# Mutating a minibinder against an ABM domain protein

The target is an ABM domain-containing protein from an Acidobacteriota bacterium. The site spans two helical stretches, where alanines, valines and a tyrosine lie among lysines, glutamines and other polar residues.

Target sequence: MPIYQTGGYRVKPDAVEKVKQAIQVFVKYVQENEPGTKMYLAWQEKSDPTRFNHLFIFENEAAQARHGGSAAVKQFESVYSPELAGGEVVFTDYEMIAGKPTEQQWLKKAASGS

Starting binder, 72 residues: SAEFDSPEAQAAILESVEIAIDMIDSGEYSREDQFELLALGEDILDQFADPDSPDAQRLARRLAAIRARLNQ

The predicted pose of the binder on its target:
Amino acid sequence: MPIYQTGGYRVKPDAVEKVKQAIQVFVKYVQENEPGTKMYLAWQEKSDPTRFNHLFIFENEAAQARHGGSAAVKQFESVYSPELAGGEVVFTDYEMIAGKPTEQQWLKKAASGS
Amino acid sequence: SAEFDSPEAQAAILESVEIAIDMIDSGEYSREDQFELLALGEDILDQFADPDSPDAQRLARRLAAIRARLNQ
Repeated sequence: MPIYQTGGYRVKPDAVEKVKQAIQVFVKYVQENEPGTKMYLAWQEKSDPTRFNHLFIFENEAAQARHGGSAAVKQFESVYSPELAGGEVVFTDYEMIAGKPTEQQWLKKAASGS
Repeated sequence: SAEFDSPEAQAAILESVEIAIDMIDSGEYSREDQFELLALGEDILDQFADPDSPDAQRLARRLAAIRARLNQ
């Protein structure tokens, strides 16, 4: 079953640029190494640049577990976790009601980075 | 790329590599995870670091030594 999830957090103002660089590095790893992660978007709020939201589509629970259990995600967490301001990352699970691209189009995307 | 050219971006890139090395050296990760962290550190340096930076060159030598050790 596909997994639709977000992870939201805020960072210290003086760490914003460091965290943005770490996000770019980690997302490139996902692009190259996680064919089961069908969507990964990382967004910074325009009205509050200290706030970030990551949006994920995993093709199934095994893909989610590969992502969450990877040494790469643990390394990424070690970069940003000391910089969190106001609490831990909030993860929220969703069901897709509708999309453009459609759910089927997301799930049929070819593996990238191989 | 140009987005990684600033001194601040380069410092963050090198810090990410050092964190991967520290995780390897911590003894807290399996051999398989240590190889993953090593590959990650190598990829970060190769793709994002300034190859003429003495600090990047020093970290590359540290990664090479780790790879030799893990391949024993």

All structures and binding changes here are computed predictions, not experimental observations. Each trial mutates the binder and is compared with the running best, initially the starting design.

## Trial 1

Q: Binder loop residue F4 touches target Q21 and Q24, and L37 in binder helix 2 touches target A71 and Q75. Would F4L+L37M help or hurt the interaction?

A: Hurt badly, the prediction says. No reliable bound arrangement emerges, so contacts cannot show which mutation is responsible.

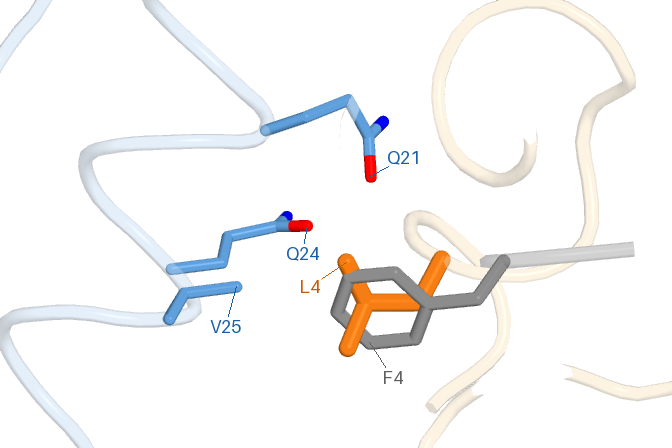
F4L overlaid on the earlier pose near target Q21, Q24 and V25, with the old side chain gray, the new orange and target residues blue. The close-ups each come from a single predicted structure, whose polar contacts are dashed; the text follows the consensus of the predictions, so the two can differ.

## Trial 2

Q: I19 in binder helix 1 meets target S78 and V79, and F48 in helix 2 meets target V25 and K28. What happens with I19V+F48A?

A: Predicted binding stays about level, and neither mutation is kept. V19 retains only target V79, A48 has no stable partner, and binder E36 loses its hydrogen bonds to the target backbone. The contacts do not explain this tolerance.

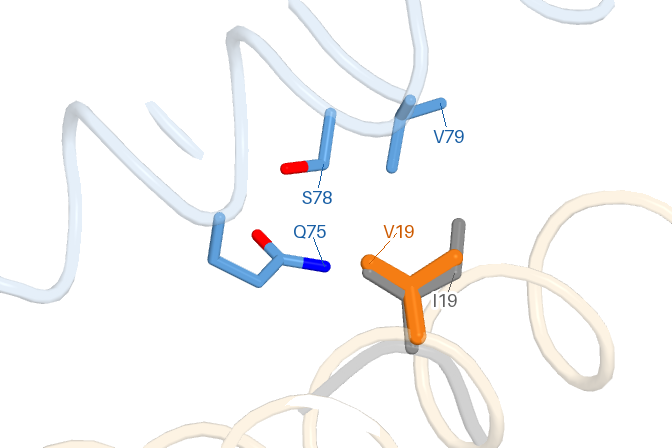
I19V beside target Q75, S78 and V79.

## Trial 3

Q: Binder A9 and A12, in helix 1, both touch target Q21. Does A9G+A12M make the binder more or less sticky?

A: Less sticky, by prediction, and its placement becomes uncertain. Glycine may loosen the helix, but its effect cannot be separated from methionine's.

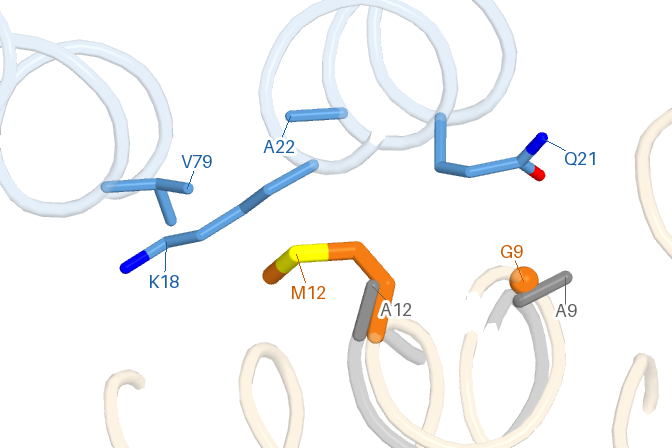
A9G+A12M overlaid on the earlier pose near target K18, Q21, A22 and V79.

## Trial 4

Q: M23 in binder helix 1 rests against target K74 and Q75, while N71 in helix 3 makes no lasting contact. Would M23I+N71S help or hurt?

A: It is predicted to hurt, leaving no dependable pose. Branched isoleucine may fit less well than flexible methionine, though neither mutation is tested alone.

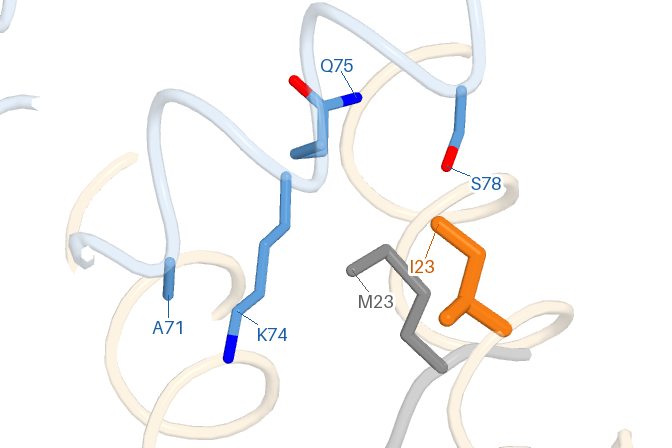
M23I beside target A71, K74, Q75 and S78.

## Trial 5

Q: Binder loop residue E3 grazes target Q21 and Q24, and binder I19 contacts target S78 and V79. What happens with E3D+I19Y?

A: Binding is expected to deteriorate. The pose is unresolved, so crowding by the larger tyrosine is only a guess.

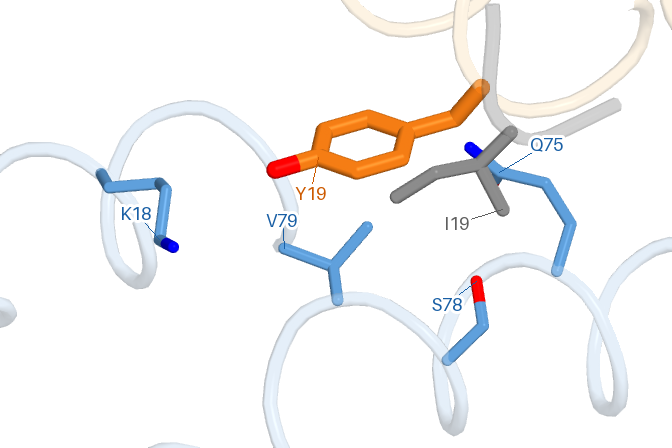
I19Y beside target K18, Q75, S78 and V79.

## Trial 6

Q: Binder A12 offers just a methyl group to target Q21. Does A12L make the binder more or less sticky?

A: Stickier, in the model, and this becomes the running best. L12 reaches target K18 as well as Q21, probably covering the carbon-rich stems of both. Elsewhere, binder Y29 and D33 engage target K74, while binder E36 loses some hydrogen bonding.

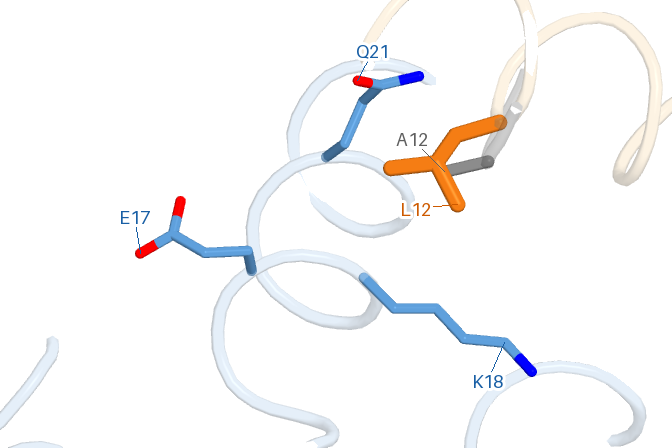
A12L beside target E17, K18 and Q21.

## Trial 7

Q: Binder L12 lies against target K18 and Q21, and D33 in helix 2 forms a salt bridge with target K74. Would L12P+D33L help or hurt?

A: Predicted binding suffers greatly, and the binder cannot be placed reliably. Proline tends to break helices and leucine cannot pair with lysine's charge, so either could contribute.

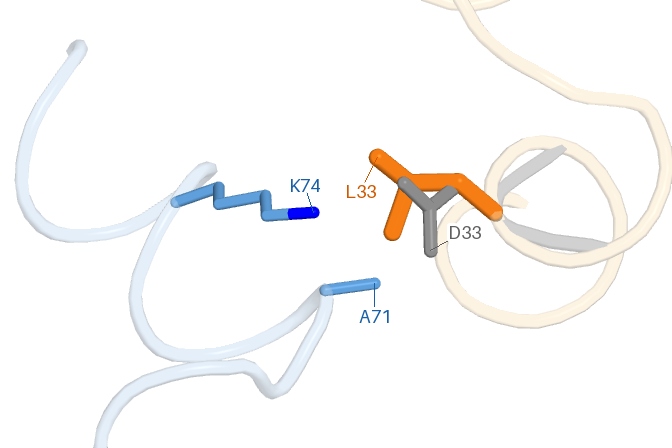
D33L overlaid on the earlier pose near target A71 and K74.

## Trial 8

Q: Binder L12 contacts target K18 and Q21, while Q47 in helix 2 touches target K28 and hydrogen-bonds to target E32. What happens with L12Y+Q47Y?

A: Computed binding stays roughly level, so the running best stands. Y12 additionally reaches target E17, but Y47 lacks the hydrogen bond, and binder D43 sits near the similarly negative target E32. Gains and losses may cancel.

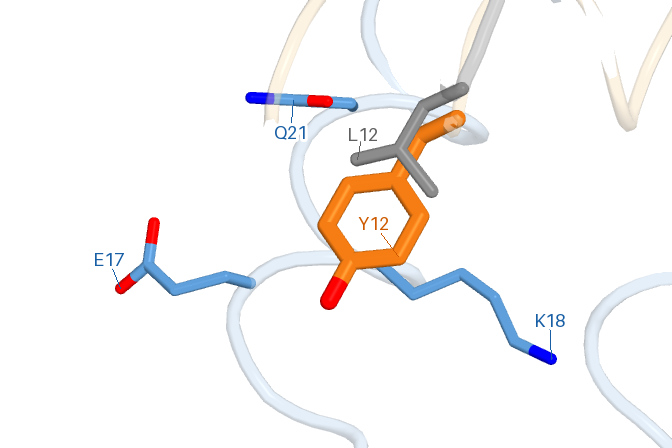
L12Y beside target E17, K18 and Q21.

## Trial 9

Q: In binder helix 2, L40 touches target A72 and Q75, while D43 has no consistent partner. Does L40I+D43F make the binder more or less sticky?

A: Stickier, by prediction, and both mutations join the running best. I40 adds target Y29 and A71, while F43 lies against target K28, Y29 and E32. Replacing an acid with an aromatic ring plausibly buries more surface, but neither mutation earns the credit alone.

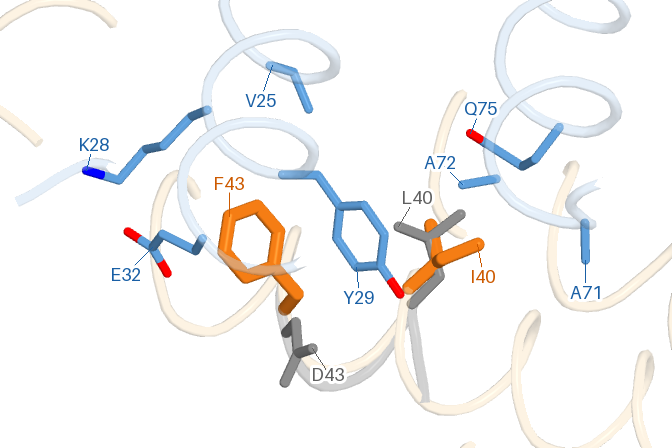
L40I+D43F beside target V25, K28, Y29, E32, A71, A72 and Q75.

## Trial 10

Q: S16 in binder helix 1 makes a backbone hydrogen bond to target Q75, and binder Q47 touches target K28. Would S16M+Q47N help or hurt?

A: Help, according to the model, and both are carried forward. M16 keeps the hydrogen bond and reaches target A22, V25 and V79, while N47 still meets target K28. Filling that nonpolar patch may explain the gain, though S16M is not tested alone.

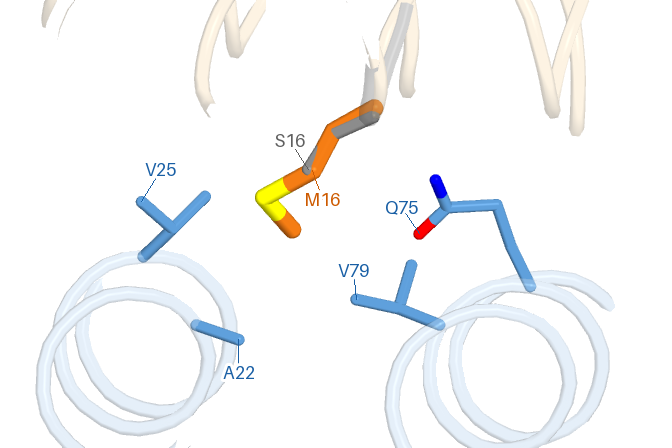
S16M beside target A22, V25, Q75 and V79.

## Trial 11

Q: Binder M23 leans on target K74 and Q75. What happens when the binder carries M23E?

A: Predicted binding deteriorates sharply. E23 holds no stable contact despite the nearby lysine, and binder E36 and L37 lose contacts too. This spot seems to reward nonpolar packing over an opposite charge.

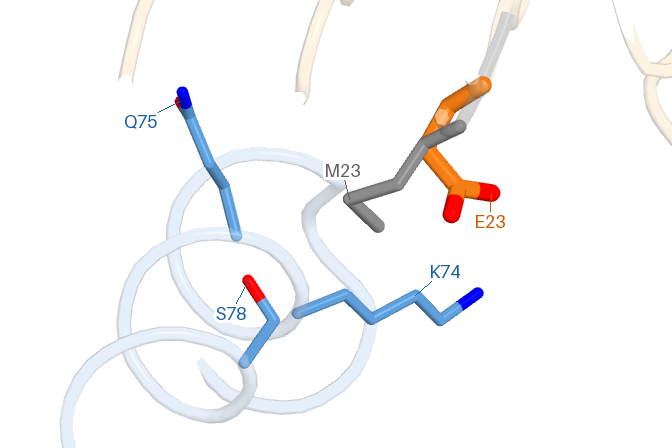
M23E beside target K74, Q75 and S78.

## Trial 12

Q: E36 in binder helix 2 touches target A71 and hydrogen-bonds to its backbone, while binder L37 contacts target A71 and Q75. Does E36D+L37M make the binder more or less sticky?

A: Less sticky, as computed. D36 only brushes target A71, and M37 loses target Q75. Aspartate is probably too short for the hydrogen bond, though either change could matter.

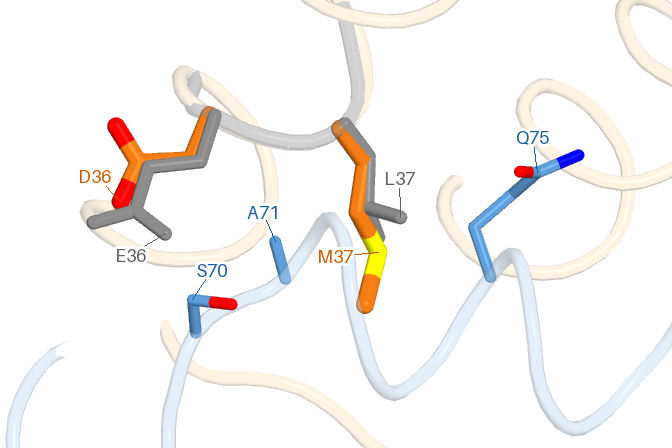
E36D+L37M beside target S70, A71 and Q75.

## Trial 13

Q: Binder L12 sits against target K18 and Q21. Would L12I help or hurt?

A: Neither, really: predicted binding is similar, and leucine stays. I12 keeps both partners, although binder F4 loses target V25. The position appears to accept either branching pattern.

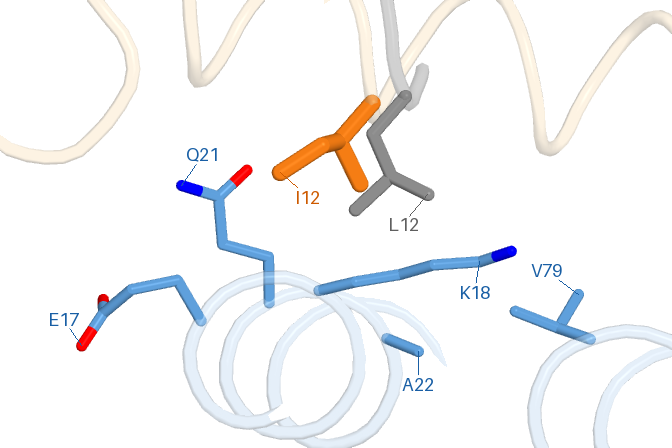
L12I beside target E17, K18, Q21, A22 and V79.

## Trial 14

Q: Binder A9 now only skims target Q21, while binder L37 touches target A71 and Q75. What happens with A9L+L37Q?

A: Modelled binding falls steeply. L9 meets target Q21, and Q37 hydrogen-bonds to the backbone of target A71 but loses Q75. Binder F4 and I19 also lose packing. The larger L9 may displace F4, or polar glutamine may be costly to bury.

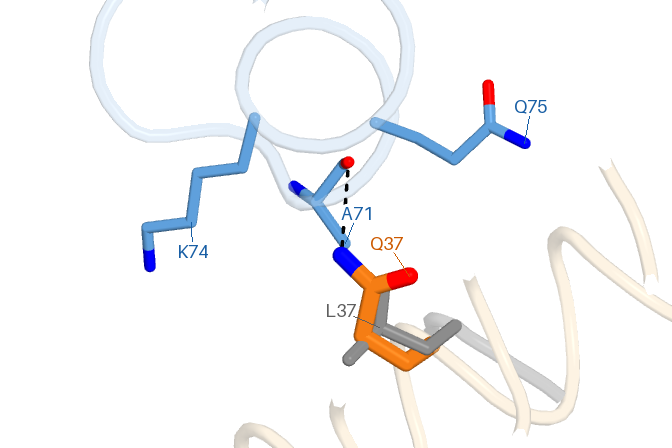
L37Q beside target A71, K74 and Q75.

## Trial 15

Q: Binder E36 hydrogen-bonds to the backbone of target A71, and binder F48 covers target V25 and K28. Does E36K+F48Y make the binder more or less sticky?

A: Far less sticky, by prediction. K36 hardly reaches target A71, and binder F43 loses target E32, while Y48 keeps its partners. Lysine cannot accept a backbone hydrogen bond as glutamate can, a plausible cause, though tyrosine may contribute.

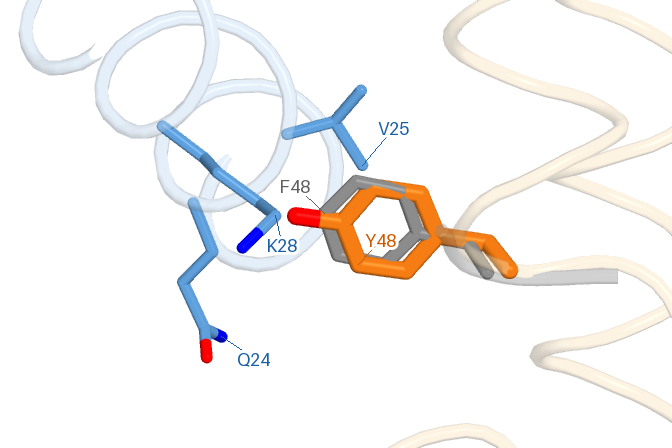
F48Y beside target Q24, V25 and K28.

## Trial 16

Q: Binder M16 covers target A22, V25 and V79, and binder I40 contacts target Y29, A71, A72 and Q75. Would M16L+I40F help or hurt?

A: Hurt, the model predicts, so neither is kept. L16 preserves methionine's contacts, F40 trades target A71 for V25, and binder F4 and L37 lose some packing. The ring may crowd its neighbors, but contacts also form elsewhere, leaving the cause unclear.

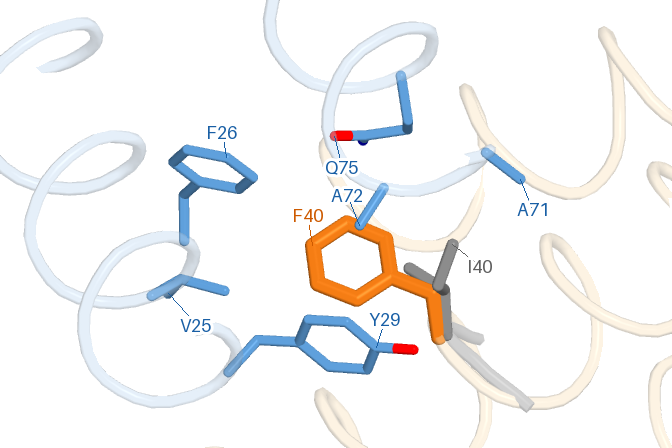
I40F beside target V25, F26, Y29, A71, A72 and Q75.

## What this target wants

The overall best design carries A12L+S16M+L40I+D43F+Q47N and is predicted to bind far better than the start.

Final sequence: SAEFDSPEAQALILEMVEIAIDMIDSGEYSREDQFELLAIGEFILDNFADPDSPDAQRLARRLAAIRARLNQ

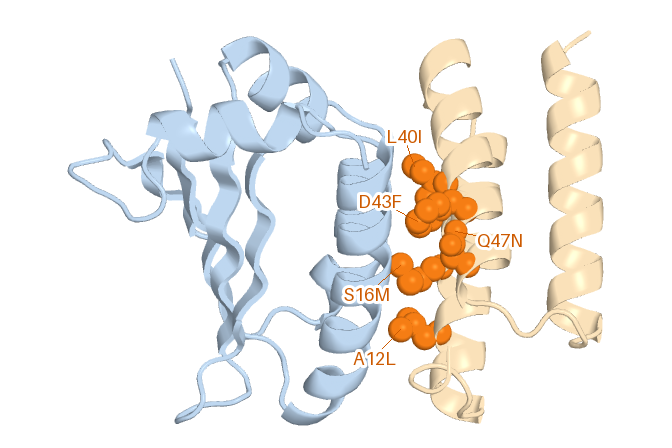
The final complex, with the target pale blue, the binder pale orange and the mutated side chains as orange spheres.

The predictions favor a broad nonpolar face across two binder helices. On helix 1, they favor leucine or isoleucine at 12 against target K18 and Q21, methionine at 16 over target A22, V25 and V79, and methionine at 23 against target K74 and Q75. On helix 2, they favor L37 and I40 around target A71 and Q75, with F43 against target K28, Y29 and E32. Only positions 12 and 23 are tested singly, so the other preferences are less certain.

Acidic binder residues complete the modelled interface: E36 bonds to the backbone of target A71, while E15 and D33 pair with target K18 and K74.

The clearest thing to avoid is glutamate at binder position 23. Predictions for paired mutations also argue against shortening or reversing the charge of E36, replacing L37, and putting glycine or proline in helix 1.